# Shaping a minibinder against PqqD

The target is coenzyme PQQ synthesis protein D (PqqD) from Bacillota.

Target sequence: MAKTDKGKNYLEFVPIKSEKIEEKIIEDGNIQLIVPRTSFFDKIAIKLFFVPDKFKIDLDELGSFIWKNIDGKRNVYQIGELVKEKFKEKAEPLYERLAEYLNILNNNKFISFRE

Starting binder: PSREEIIKELKELLEIFKEGLPEYKEEKERYLELGKRHQKYFGNSEEDKQLKAFLKGEAEYNYEMIILLKEFIELLKKKIKELEN

Predicted structure:
Amino acid sequence: MAKTDKGKNYLEFVPIKSEKIEEKIIEDGNIQLIVPRTSFFDKIAIKLFFVPDKFKIDLDELGSFIWKNIDGKRNVYQIGELVKEKFKEKAEPLYERLAEYLNILNNNKFISFRE
Amino acid sequence: PSREEIIKELKELLEIFKEGLPEYKEEKERYLELGKRHQKYFGNSEEDKQLKAFLKGEAEYNYEMIILLKEFIELLKKKIKELEN
Repeated sequence: MAKTDKGKNYLEFVPIKSEKIEEKIIEDGNIQLIVPRTSFFDKIAIKLFFVPDKFKIDLDELGSFIWKNIDGKRNVYQIGELVKEKFKEKAEPLYERLAEYLNILNNNKFISFRE
Repeated sequence: PSREEIIKELKELLEIFKEGLPEYKEEKERYLELGKRHQKYFGNSEEDKQLKAFLKGEAEYNYEMIILLKEFIELLKKKIKELEN
């Protein structure tokens, strides 16, 4: 609850997906995020030492729904209201969980925020 | 190619690897810090396990790249010294 109180301006932020992150629909309609390795040295490691070129993250139902509704137009509050509609009590505490999830995505550069 | 041209090319390559090394050091520390900062938020869902594994895996990858780049840097230094002598 304290983060929700501190996040009044945060609720107005608009999350934007990074163009570097690929996505794939997997079984049950959930989203798999694909994080490619694309730097010059990564390419050397991939070709010479057979390092995997991508990291894959399977989102669960809630995470997939949140991700699907990041469209560069909806702010955090609007996404939260869609989550509340679909998941009701399963999403509680809604805005604390949403903020933490989006902060994790942002810190990992899967998304950015427009204020 | 002449001996001098080969030395020049190896020195240029050496500088490229030296410039890349700090980037992997910074990313390793960033992923370790993110893991510490977000540890209290990870539950036991499969997605949370994958996100935790991602952070740990990226820190480990960057550490391995530091080791690899250092090995190439030392190899390049040795070869340049051989050719100059």

Every structure here is computed rather than measured, so read each effect on binding as a prediction.

## Along the two helices

Problem: Do tyrosine 61 to glutamate and leucine 68 to tyrosine weaken predicted binding?

Solution: Yes, they do. Binder Tyr61 hydrogen-bonds to target Asp42, while binder Leu68 touches target Phe49. Glutamate might repel Asp42, but the variant cannot be placed reliably, and either mutation could be responsible.

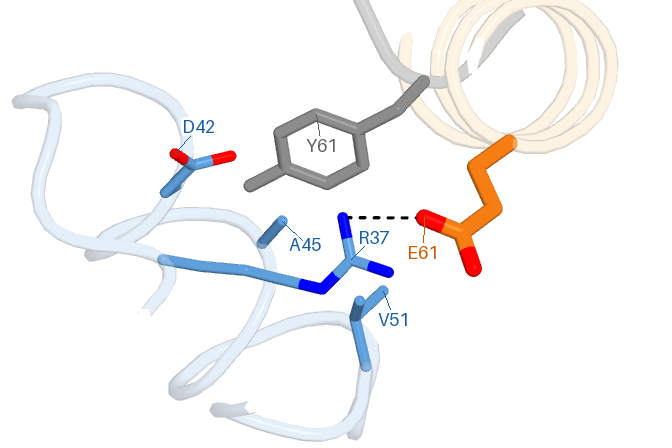
Tyrosine 61 (gray) to glutamate (orange), with target Arg37, Asp42 and Val51 in blue. The close-ups each come from a single predicted structure, whose polar contacts are dashed; the text counts only contacts that most of the models share.

Problem: Briefly: leucine 34 to tyrosine and modelled binding?

Solution: Impairs it. The leucine rests against target Asn107. A bulky ring may fit poorly there, though the new pose is uncertain.

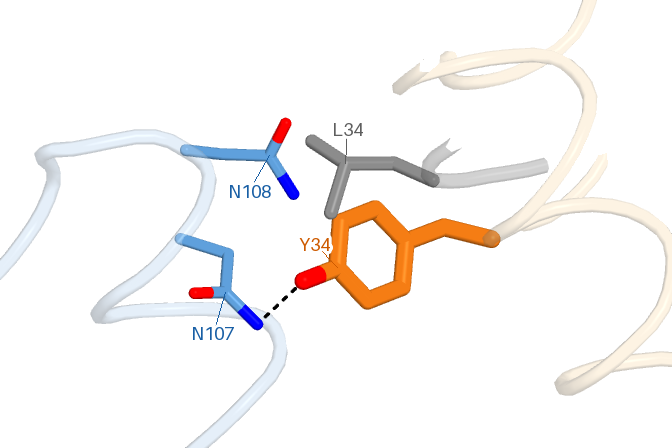
Leucine 34 to tyrosine, with target Asn107 and Asn108.

Problem: Is the glutamine 50 to aspartate variant a weaker or stronger partner?

Solution: Stronger, the prediction suggests, and it becomes the best design so far. Aspartate still touches target Asp58 but loses glutamine's hydrogen bond to that residue's backbone. The whole binder shifts, so local contacts alone do not explain the gain.

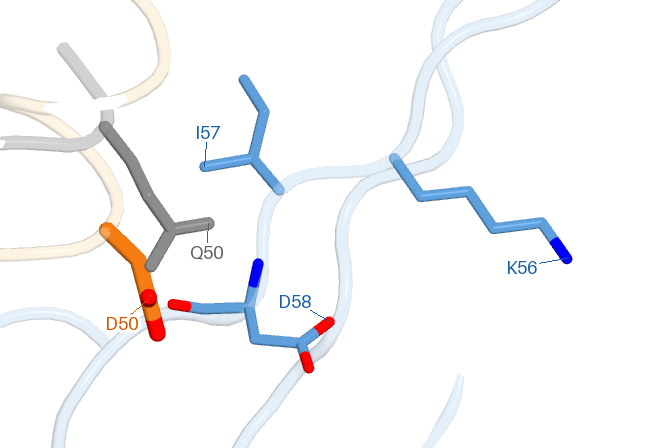
Glutamine 50 to aspartate, with target Ile57 and Asp58.

Problem: Does aspartate 50 to arginine weaken predicted binding?

Solution: Yes, greatly. Aspartate sits against target Asp58, whereas the arginine variant has no dependable pose. Despite the acidic surroundings, arginine may simply be too long.

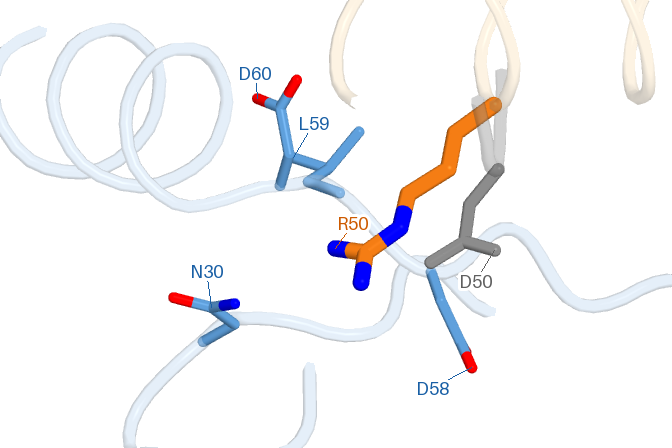
Aspartate 50 to arginine, with target Asp58, Leu59 and Asp60.

## The central aromatic residues

Problem: Briefly: arginine 37 to alanine plus tyrosine 41 to isoleucine, and computed binding?

Solution: Impairs it severely, leaving the pose unresolved. Both original residues touch target Glu100, the arginine through a salt bridge. Removing that positive charge may hurt, but this step cannot separate the mutations.

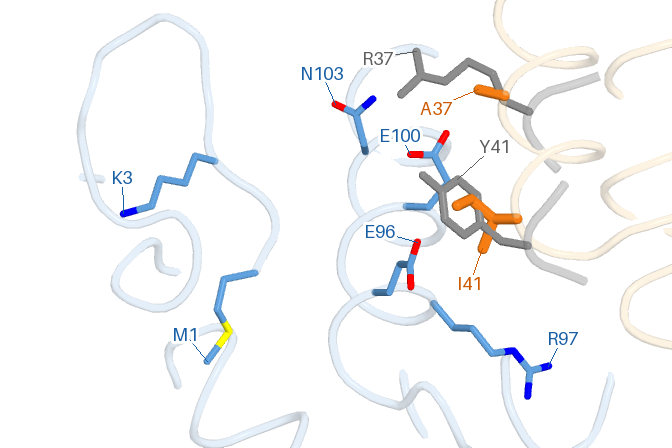
Arginine 37 to alanine and tyrosine 41 to isoleucine, with target Glu96, Arg97 and Glu100.

Problem: With phenylalanine 54 to methionine and tyrosine 61 to glutamate, is the binder a weaker or stronger partner?

Solution: Much weaker, by prediction, and its placement is unclear. The phenylalanine nestles among target Phe55, Ile57, Asn108 and Phe110. Flexible methionine may fill that site poorly, and glutamate again risks repelling target Asp42.

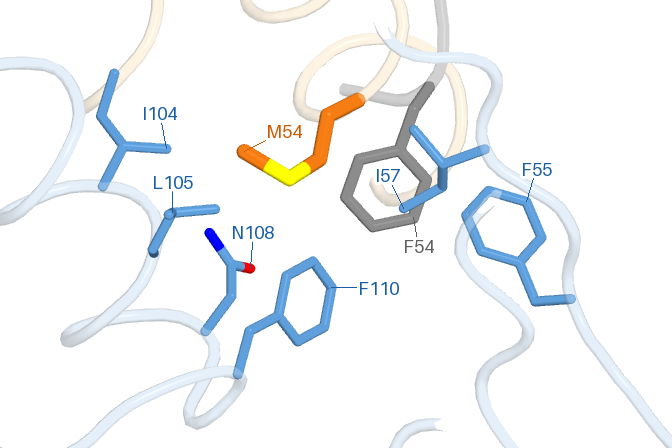
Phenylalanine 54 to methionine, with target Phe55, Ile57 and Phe110.

Problem: Does phenylalanine 42 to aspartate weaken modelled binding?

Solution: Yes, sharply. The ring lies against target Arg97 and Tyr101. A small, charged side chain probably cannot replace that surface, although no trustworthy pose confirms this.

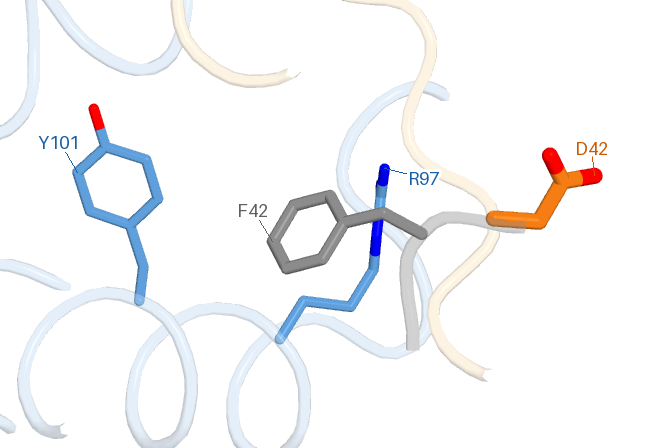
Phenylalanine 42 to aspartate, overlaid on the earlier design's pose, with target Arg97 and Tyr101.

## In and around the connecting loop

Problem: Briefly: aspartate 48 to glycine and predicted binding?

Solution: Improves it greatly, and the mutation is kept. Glycine preserves the backbone hydrogen bond to target Asp60 while removing a negative charge beside it, which likely relieves repulsion. Its flexibility may also help binder Lys49 and Asp50 form their new hydrogen bonds to that same residue.

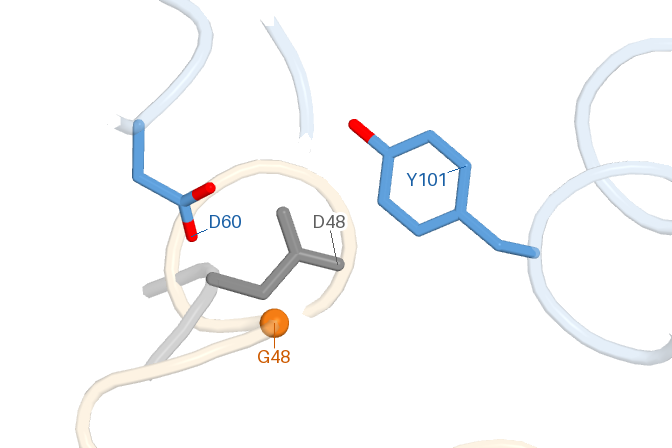
Aspartate 48 to glycine, with target Asp60 and Tyr101.

Problem: Is the tyrosine 41 to phenylalanine variant a weaker or stronger partner?

Solution: Apparently neither in the model, so tyrosine stays. Both rings touch target Glu96 and Glu100, and the backbone hydrogen bond to target Arg97 persists. The hydroxyl seems dispensable.

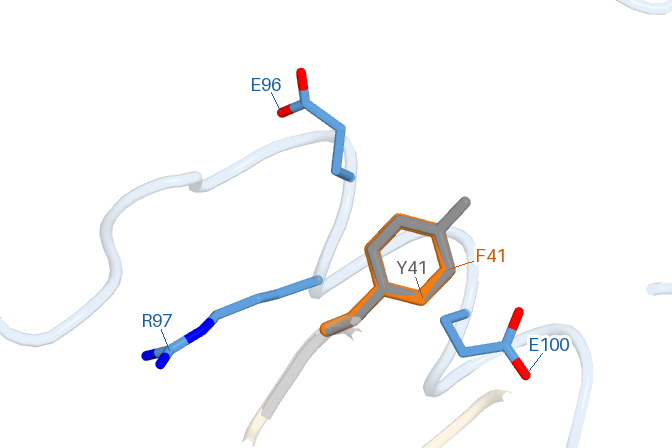
Tyrosine 41 to phenylalanine, with target Glu96, Arg97 and Glu100.

Problem: Do glutamate 23 to tyrosine and tyrosine 41 to valine weaken predicted binding?

Solution: No, they strengthen it, and both carry forward. Binder Tyr23 retains glutamate's contact with target Phe41 and adds a hydrogen bond to target Ser39. Binder Val41 still touches target Glu96 and Glu100, and trades the backbone hydrogen bond to target Arg97 for packing. Either mutation could supply the gain.

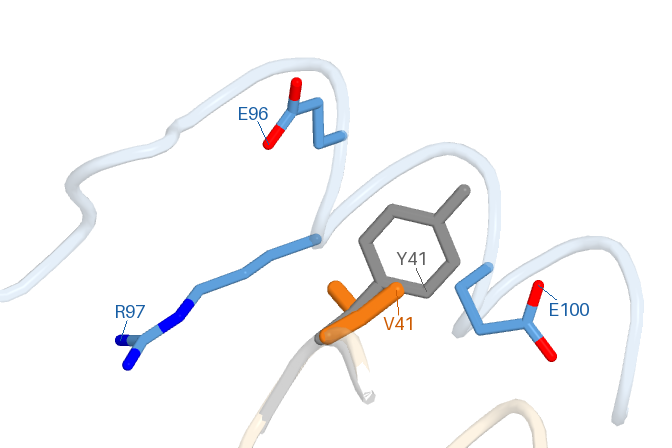
Tyrosine 41 to valine, with target Glu96, Arg97 and Glu100.

Problem: Briefly: glutamate 46 to lysine and computed binding?

Solution: No real effect, so glutamate remains. Either side chain only grazes target Asp60, probably too distantly for the charge reversal to matter.

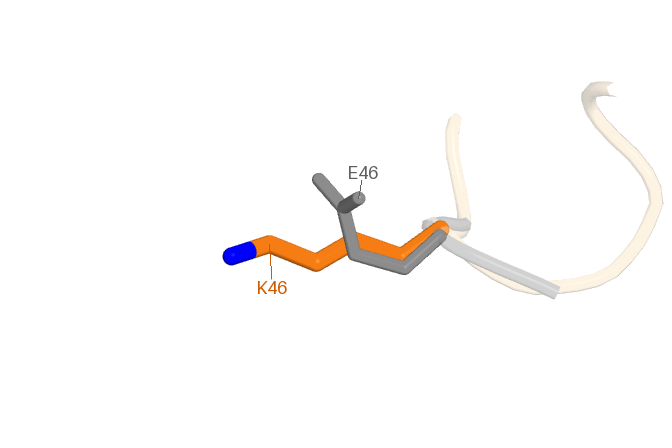
Glutamate 46 to lysine, with no target residue near enough to draw.

## The patch around target Phe41 and Phe49

Problem: With phenylalanine 17 to methionine and leucine 69 to phenylalanine, is the binder a weaker or stronger partner?

Solution: Stronger, the model indicates, making this the best design so far. Methionine maintains the contacts with target Leu48 and Phe49. The new phenylalanine reaches target Phe41 as well as Phe49, which leucine already touches. Together they may fit this greasy patch more closely.

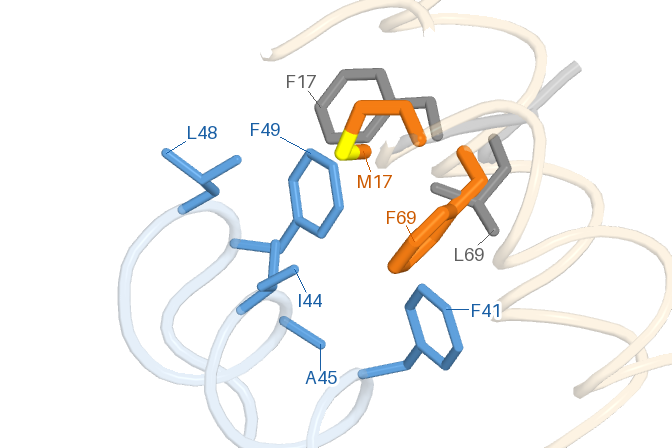
Phenylalanine 17 to methionine and leucine 69 to phenylalanine, with target Phe41, Leu48 and Phe49.

## The helix faces and their polar edges

Problem: Do arginine 37 to lysine and leucine 51 to isoleucine weaken predicted binding?

Solution: No, it is essentially unchanged, and neither is kept. Lysine loses arginine's salt bridge to target Glu100. Isoleucine holds on to target Tyr101 and Ile104 but loses Leu105. Neither lost contact appears essential.

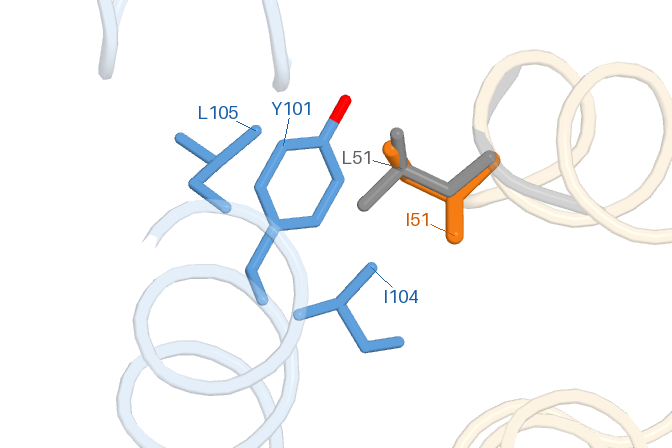
Leucine 51 to isoleucine, with target Tyr101, Ile104 and Leu105.

Problem: Briefly: tyrosine 23 to tryptophan plus tyrosine 61 to arginine, and modelled binding?

Solution: Little effect, so both tyrosines stay. Tryptophan still covers target Phe41 but drops the hydrogen bond to target Ser39. Arginine replaces a hydrogen bond to target Asp42 with a salt bridge, yet sits near the target's positive Arg37. Gains and costs may cancel.

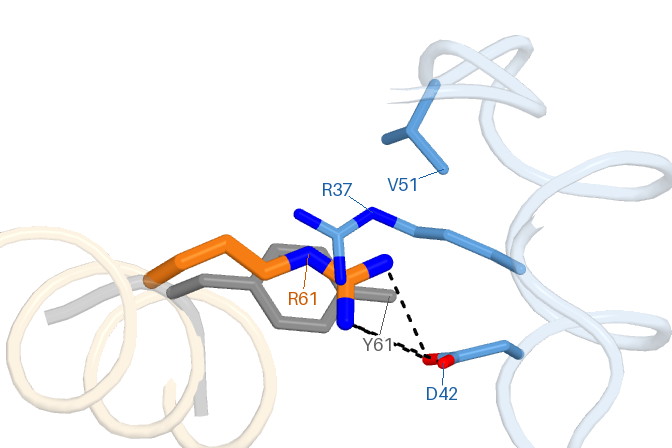
Tyrosine 61 to arginine, with target Arg37, Asp42 and Val51.

Problem: Is the phenylalanine 54 to tyrosine variant a weaker or stronger partner?

Solution: Neither, by prediction, and phenylalanine is retained. Tyrosine keeps the same neighbours and adds a hydrogen bond to target Asn108, which may only repay the cost of taking its hydroxyl out of water.

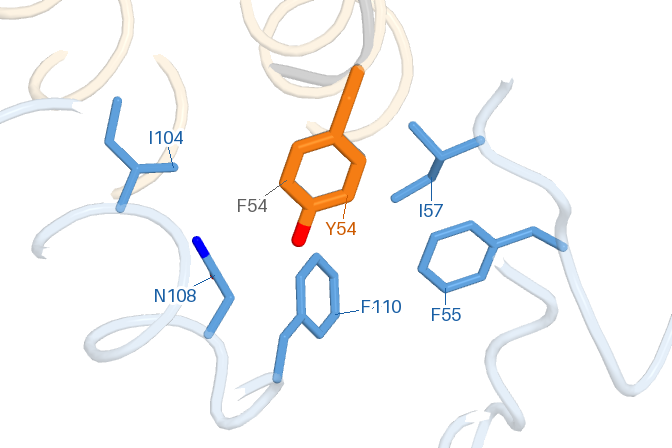
Phenylalanine 54 to tyrosine, with target Phe55, Ile57, Asn108 and Phe110.

Problem: Do leucine 34 to glutamate and serine 45 to leucine weaken computed binding?

Solution: No, it stays about level, and the pair is set aside. Glutamate exchanges packing against target Asn107 for a hydrogen bond to target Asn108. The new leucine makes the opposite trade at target Arg97.

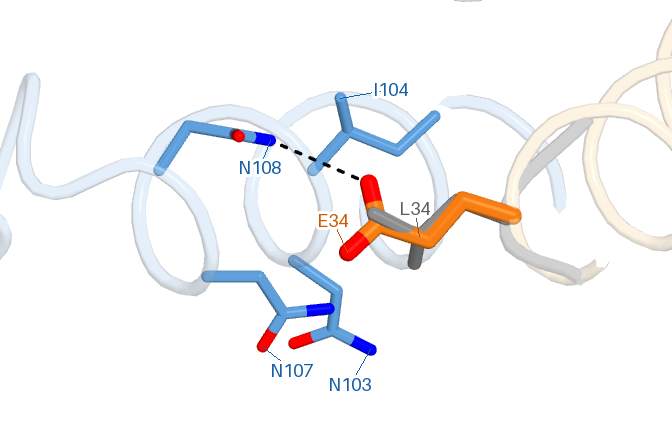
Leucine 34 to glutamate, with target Asn107 and Asn108.

## What this target wants

The best design overall comes from the step that introduces Met17 and Phe69, and it also carries Tyr23, Val41, Gly48 and Asp50. It is predicted to bind far better than the start.

Final binder: PSREEIIKELKELLEIMKEGLPYYKEEKERYLELGKRHQKVFGNSEEGKDLKAFLKGEAEYNYEMIILFKEFIELLKKKIKELEN

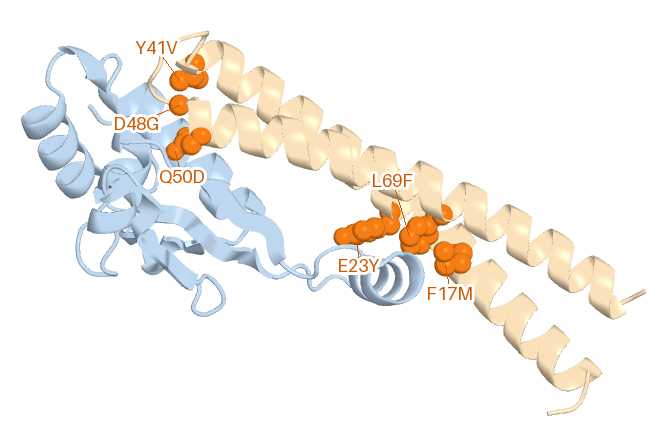
The final complex, with the target pale blue, the binder pale orange and side chains that differ from the start as orange spheres.

The predictions favor broad hydrophobic coverage. Binder Met17, Leu68, Phe69 and Phe72 cover the patch formed by target Phe41, Leu48 and Phe49, with an aromatic residue at binder position 23 alongside. Binder Phe42 and Leu51 meet the target helix around Tyr101. Phenylalanine or tyrosine suits binder position 54, against target Phe55, Ile57 and Phe110, while binder position 41 does not need a ring.

Near target Asp60, they favor glycine at binder position 48 and aspartate at 50, so charge has to be judged position by position. Binder position 61 appears to want a hydrogen-bond donor for target Asp42, and position 37 may benefit from a positive charge near target Glu100.

On the binder, the predictions argue against aspartate at 42 or 48, arginine at 50 and tyrosine at 34. Glutamate at 61 is also suspect, although it only ever appears alongside another mutation.